# A nanobody against a DUF3303 domain-containing protein

The site on this DUF3303 domain-containing protein from Geodermatophilaceae poses a problem of mixed chemistry. Its helices and loops place hydrophobic side chains beside charged groups, so a binder must cover nonpolar surface without leaving polar atoms short of partners.

Target sequence: MYVGVIHTIRDADAWAEMMRSVGTADFPPGFELLATGTSRGADRAICLWQAPSVAQLQAVLDELAGRFAVTDCFAVSEEFTQVTGQDARAATT

Starting nanobody: QLQLVESGGGLVQAGGSMRLSCAASRNIDFISMGWHRQAPGKQRELVAKILASLTDYADSVKGRFTISRDNTKNTVYLQMNSLKVEDTAVYYCAASVGSEGKRYWGQGTQVTVSS

The predicted pose of the binder on its target:
Amino acid sequence: MYVGVIHTIRDADAWAEMMRSVGTADFPPGFELLATGTSRGADRAICLWQAPSVAQLQAVLDELAGRFAVTDCFAVSEEFTQVTGQDARAATT
Amino acid sequence: QLQLVESGGGLVQAGGSMRLSCAASRNIDFISMGWHRQAPGKQRELVAKILASLTDYADSVKGRFTISRDNTKNTVYLQMNSLKVEDTAVYYCAASVGSEGKRYWGQGTQVTVSS
């Protein structure tokens, strides 16, 4: 299913370290980062994922980032979700 | 950059249990860790992997093996229960780092299951 994510980042340096360390190939089958963007001031980030469930994605992202960011996962409409262009599908963070 | 050291291998009777440990030289909070094994004359195969609370297991070990981690000790464990002779192999700790998936390997530890 598609899952939207909003992060509110409290520690930009810790966020950057996480982003450099975690690869999308490291997630088990069913988890895929489709798109991500971190704000210029590194105070917010957005992501689009495929995941088995909202709850499972919320739990893993809270464990990875919970010490330095607040994460809000929500189901997104398959009808109104569009991933366009090759840059939009890149999950190389 | 990242060094992995396995321990805990040895000889065990079929039906027995054993715990492997893998100590990492740096913080593993954001790192995918795993165990692979290679039996004589066979290809190295994934046994288990862990990222945060997410785990994945080879079908041949599901219900018998448990991967876990202690981030305060930068250590990953493999608890192996109900061991079978076919579990005999060299077990390697592995880590995958960054978007390129750079792979780091330990030296391996021998596990021998006797009937």

All structures and outcomes here are computed, not measured, with each effect judged by comparing predicted interfaces. Numbering is sequential along each chain and follows no antibody scheme. Every swap is made in the nanobody.

## 1. Positions 32 and 52

With alanine in place of Ser32 and arginine in place of Ala52, the candidate ranks worse than the start. Originally, Ser32 rests on target Asp26, and Ala52 on target Glu63 and Leu64. The candidate cannot be placed reliably, so its contacts offer no explanation.

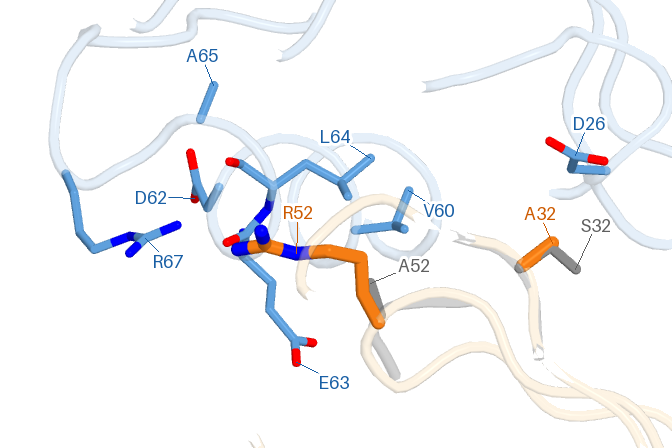
Ala32 and Arg52 are overlaid on the earlier pose near target Asp26, Glu63 and Leu64, with old side chains gray, new ones orange and target residues blue. These views use one predicted model apiece and draw its polar contacts as dashes; the description keeps to bonds found in a majority of the models.

## 2. Positions 29 and 32

Glutamate in place of Asp29, with valine in place of Ser32, is predicted to strengthen binding greatly. Glu29 keeps the salt bridge to target Arg67, while Val32 covers target Gly23 as well as Asp26. Among other shifts, binder Lys49 gains a hydrogen bond to the target's Asp26 backbone. Longer reach and added nonpolar surface may both help, but their effects cannot be separated. This becomes the working design.

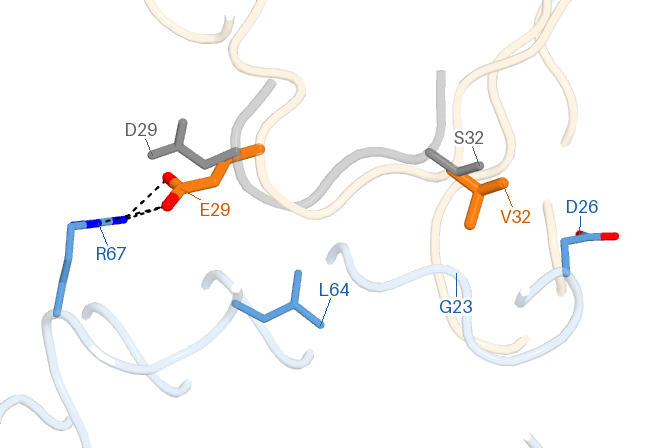
Glu29 and Val32 appear with target Gly23, Asp26 and Arg67.

## 3. Position 49

Serine in place of Lys49 is predicted to be damaging. The hydrogen bond to the target's Asp26 backbone disappears, and serine only grazes target Pro28. It is probably too short to span the gap.

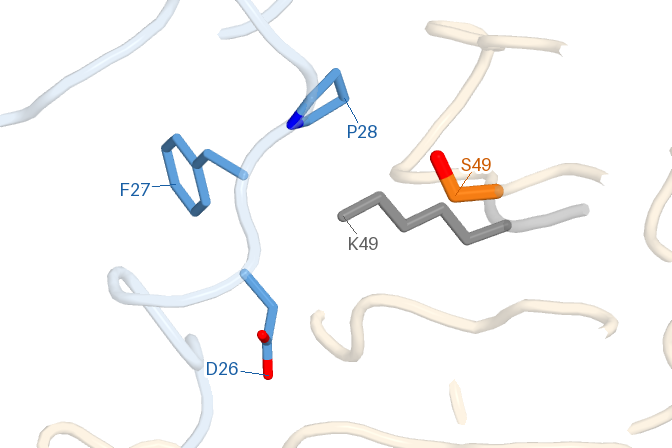
Serine replaces Lys49 near target Asp26 and Pro28.

## 4. Position 51

With isoleucine in place of Leu51, computed binding goes up. Leucine at this CDR2 position contacts target Phe27, whereas isoleucine also reaches Pro28 and Leu64. Branching nearer the backbone seems to fit this hydrophobic patch better. Binder Arg26 also gains a hydrogen bond to target Ser21. The swap joins the working design.

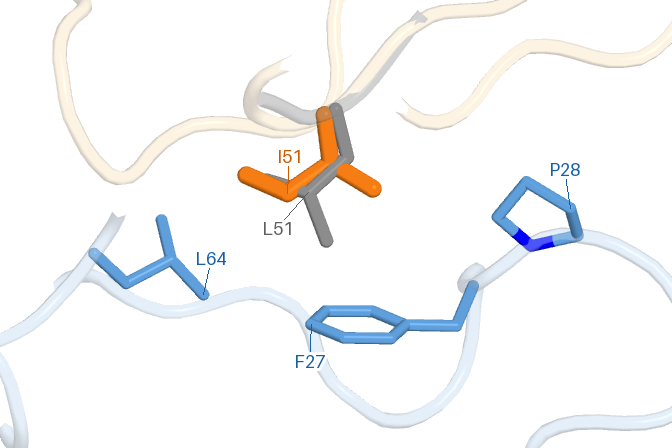
Isoleucine replaces Leu51 among target Phe27, Pro28 and Leu64.

## 5. Positions 29 and 30

A candidate with tyrosine in place of Glu29 and histidine in place of Phe30 ranks worse. Tyr29 trades the salt bridge with target Arg67 for a hydrogen bond to the Glu63 backbone and contact with Leu64. His30 keeps much of the old packing and bonds to the target's Leu64 backbone. The lost charge pair or the more polar ring could be responsible.

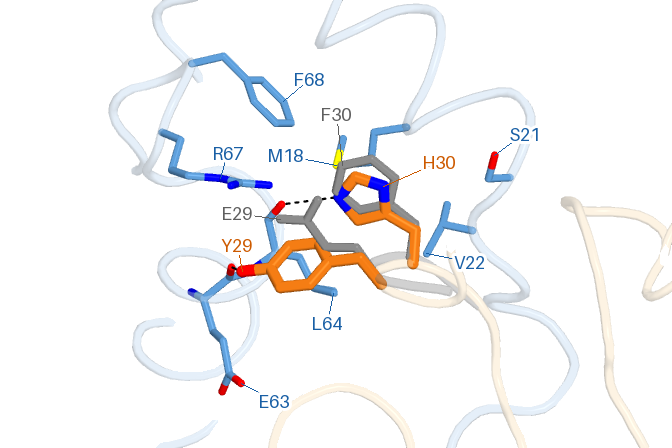
Tyr29 and His30 appear with target Met18, Glu63, Leu64 and Arg67.

## 6. Positions 53 and 96

Tyrosine in place of Ser53 and histidine in place of Ser96 are together predicted to weaken binding. The serines' hydrogen bonds to target Glu63 and Asp26, respectively, are lost. Tyr53 instead meets target Ala59, Val60 and the Gln56 backbone, while His96 merely leans on Asp26. Small hydroxyl groups may suit these acidic partners better.

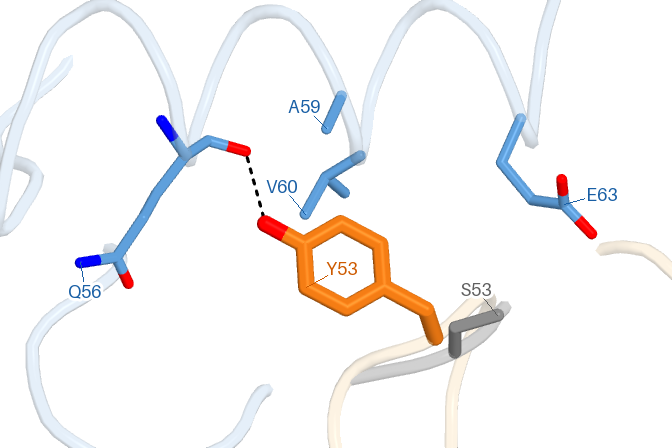
Tyrosine replaces Ser53 beside target Gln56, Ala59, Val60 and Glu63.

## 7. Positions 49 and 54

With phenylalanine in place of Lys49 and glutamine in place of Leu54, computed binding goes down sharply. No dependable pose emerges. Phenylalanine cannot supply lysine's hydrogen bond, and glutamine is polar where leucine lies against target Pro28, Phe31 and Val60, so either could contribute.

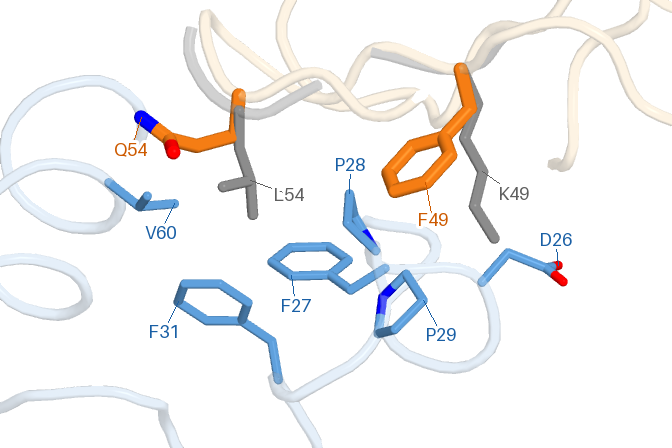
Phe49 and Gln54 are overlaid on the earlier pose near target Asp26, Pro28, Phe31 and Val60.

## 8. Positions 30 and 98

Aspartate in place of Phe30, paired with isoleucine in place of Gly98, ranks far worse. In the working design, Phe30 nestles among target Met18, Ser21, Leu64 and Phe68, and Gly98 bonds backbone to backbone with target Ser21. The new arrangement is uncertain, although a charge among mostly hydrophobic neighbors is plausibly costly.

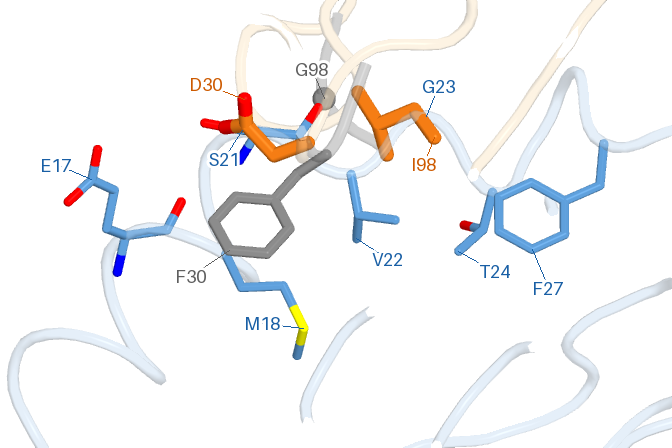
Asp30 and Ile98 are overlaid on the earlier pose near target Met18, Ser21 and Val22.

## 9. Position 98

Glutamine in place of Gly98 is predicted to weaken binding. It touches target Gly23, but both this position and binder Arg26 lose their hydrogen bonds to target Ser21. New contacts between binder Ser99 and target Arg20 do not compensate. Glycine may permit a CDR3 shape that side chains disturb.

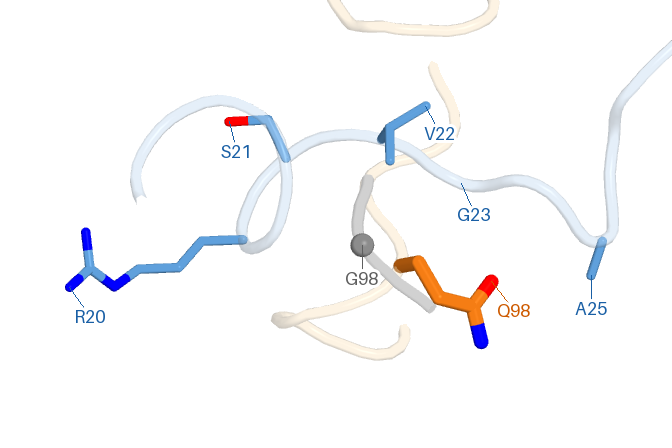
Glutamine replaces Gly98 near target Arg20, Ser21 and Gly23.

## 10. Position 30

Serine in place of Phe30 is predicted to be severely damaging. A hydrogen bond to the target's Leu64 backbone replaces all of the ring's packing, and binder Ser53 loses a hydrogen bond to target Glu63. This single swap suggests that the ring serves as a hydrophobic anchor.

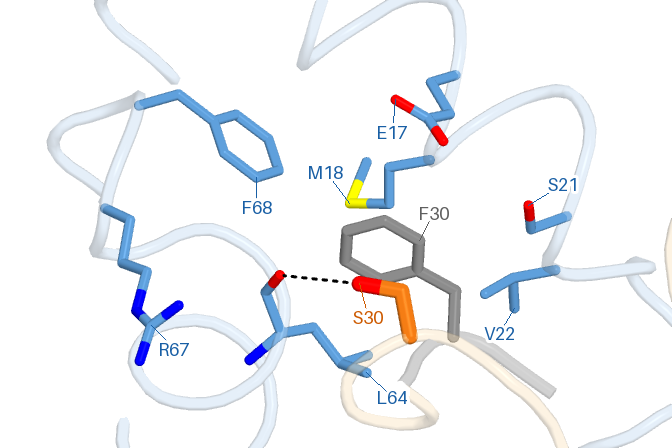
Serine replaces Phe30 among target Met18, Leu64 and Phe68.

## 11. Position 51

Tyrosine in place of Ile51 ranks far worse. Both residues contact target Phe27, Pro28 and Leu64, so their partners do not explain the drop. The larger ring may displace its neighbors, since binder Val32 leaves target Phe27 and binder Asp56 leaves target Pro28.

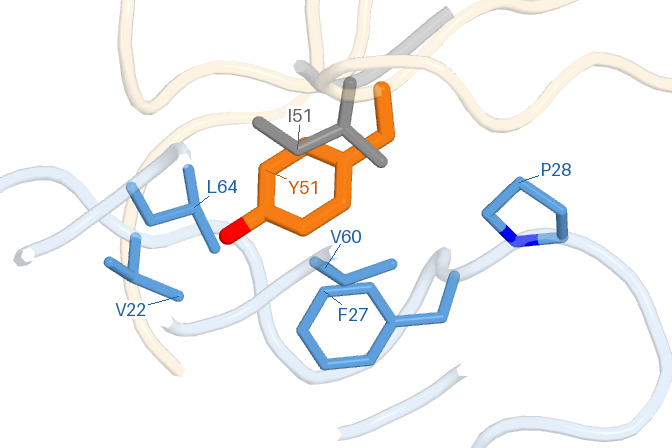
Tyrosine replaces Ile51 beside target Phe27, Pro28 and Leu64.

## 12. Positions 32 and 54

Lysine in place of Val32 and phenylalanine in place of Leu54 are predicted to weaken binding greatly. Val32 ordinarily lies against target Gly23, Asp26 and Phe27, and Leu54 against target Pro28, Phe31 and Val60. Either larger replacement might crowd the interface, but without a trustworthy pose this is conjecture.

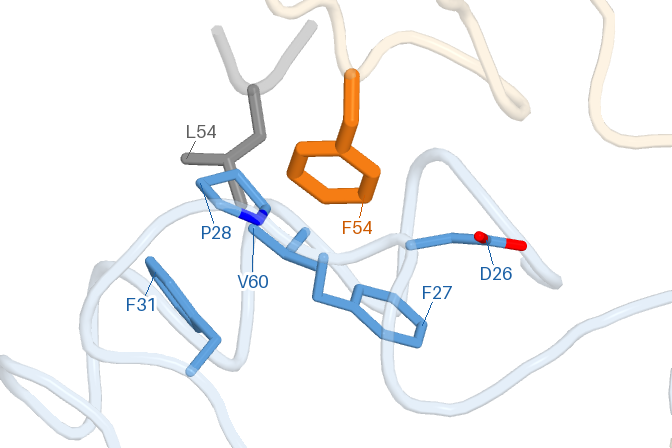
Phenylalanine replaces Leu54 near target Pro28, Phe31 and Val60.

## 13. Positions 30 and 49

With methionine in place of Phe30 and isoleucine in place of Lys49, the candidate ranks far worse. Met30 holds on to target Met18 and Phe68 but loses Ser21 and Leu64. Ile49 touches target Pro28 and forfeits the bond to Asp26. Hydrophobicity alone seems insufficient, though each swap's share of the loss is unknown.

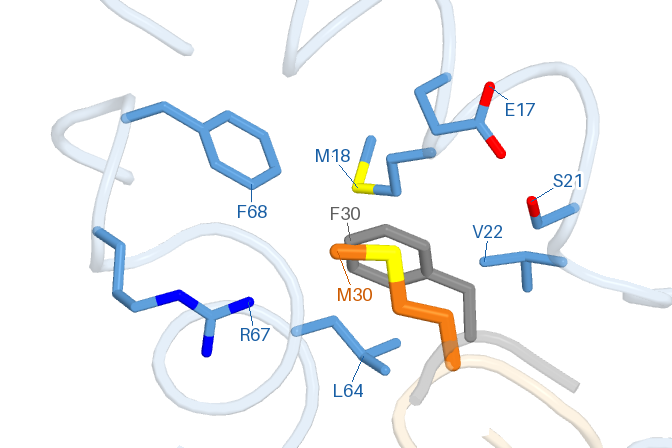
Methionine replaces Phe30 among target Met18, Leu64 and Phe68.

## 14. Position 52

With lysine in place of Ala52, computed binding goes down. Both rest against target Glu63 and Leu64, and lysine forms no salt bridge with the glutamate. The unchanged contacts leave the cause open, though room beside this helix may be limited.

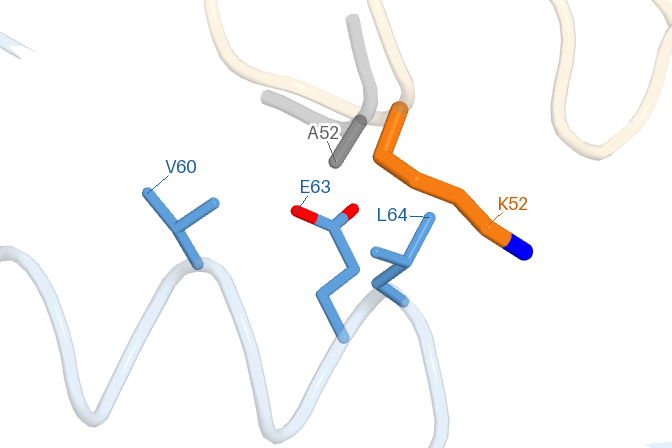
Lysine replaces Ala52 beside target Glu63 and Leu64.

## 15. Position 99

Histidine in place of Ser99 is predicted to be tolerated, ranking about level. Serine only brushes the target, whereas histidine bonds backbone to backbone with target Val22 and hydrogen-bonds to Thr24. These bonds may simply repay the cost of displacing water. The working design keeps serine.

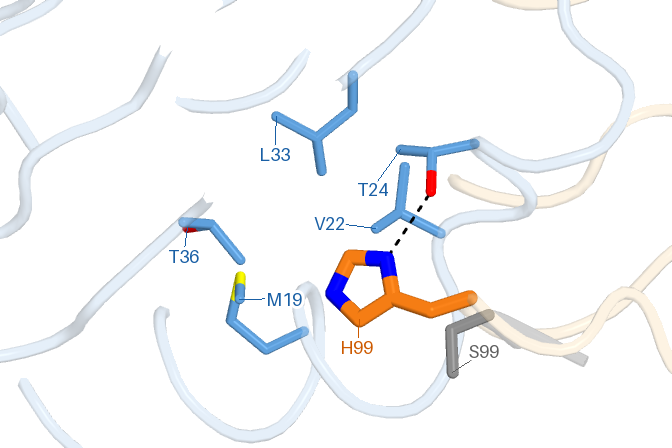
Histidine replaces Ser99 near target Val22 and Thr24.

## 16. Position 30

Tyrosine in place of Phe30 leaves computed binding essentially unchanged. It preserves the ring's contacts, touches target Val22, and adds hydrogen bonds to target Arg67 and, through the backbones, Gly23. The shared aromatic ring appears to be what matters. Phenylalanine stays.

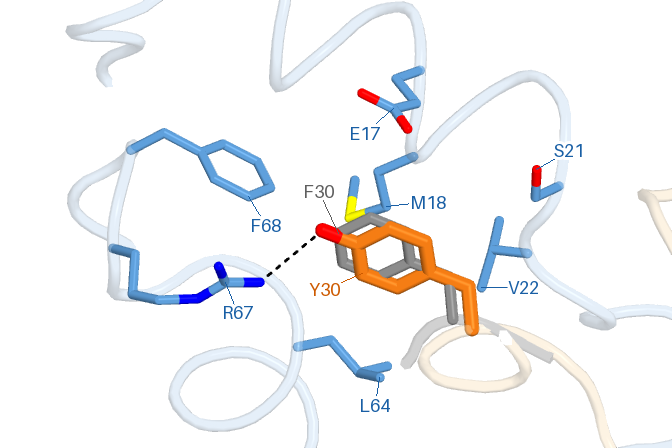
Tyrosine replaces Phe30 among target Met18, Val22, Arg67 and Phe68.

## 17. Positions 52 and 98

Threonine in place of Ala52, with tyrosine in place of Gly98, is predicted to be damaging. Thr52 keeps alanine's partners, and Tyr98 retains the backbone bond to target Ser21 while reaching Arg20 and Val22. However, binder Arg26 and Phe30 lose target Ser21, and binder Ile51 loses target Pro28. Added bulk at either position may shift the wider interface.

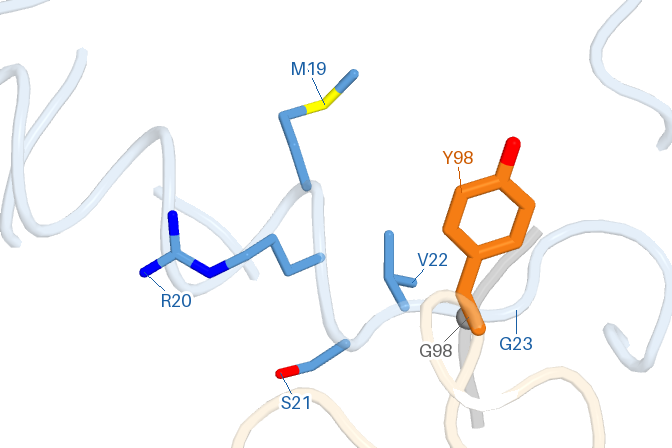
Tyrosine replaces Gly98 near target Arg20, Ser21 and Val22.

## What the target asks of a binder

The best design is candidate 4, which carries Glu29, Val32 and Ile51 and ranks far better than the start. Its interface is predicted with moderate confidence.

Final nanobody: QLQLVESGGGLVQAGGSMRLSCAASRNIEFIVMGWHRQAPGKQRELVAKIIASLTDYADSVKGRFTISRDNTKNTVYLQMNSLKVEDTAVYYCAASVGSEGKRYWGQGTQVTVSS

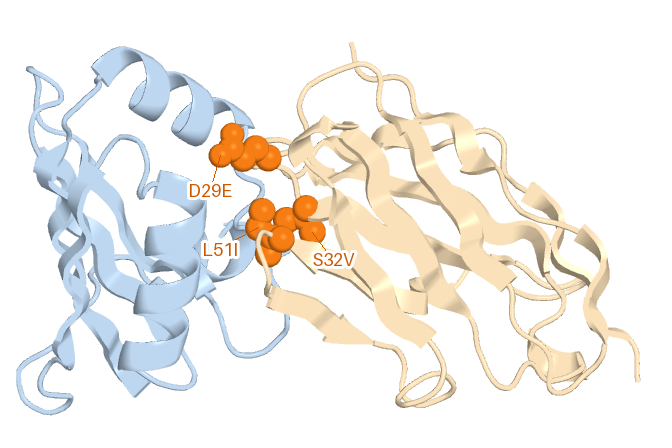
The final complex shows the target in pale blue and the binder in pale orange, with side chains that differ from the start as orange spheres.

The predictions favor a closely fitted hydrophobic center. Binder position 30 prefers phenylalanine or tyrosine against target Met18, Leu64 and Phe68, and position 51 prefers isoleucine against target Phe27, Pro28 and Leu64. Binder Val32 and Leu54 extend this surface, although the evidence for them comes only from paired swaps.

Around that center, the favored design pairs binder Glu29 with target Arg67, Ser53 with target Glu63, and Arg26 with target Ser21. Binder Lys49, Ser96 and Arg103 converge on target Asp26. Of these polar residues, only Lys49 is tested alone.

The predictions also favor keeping binder Ala52 and Gly98 small. They argue against a small polar residue at 30, a short side chain at 49 and a bulky ring at 51, and against gaining new hydrogen bonds at the expense of existing packing.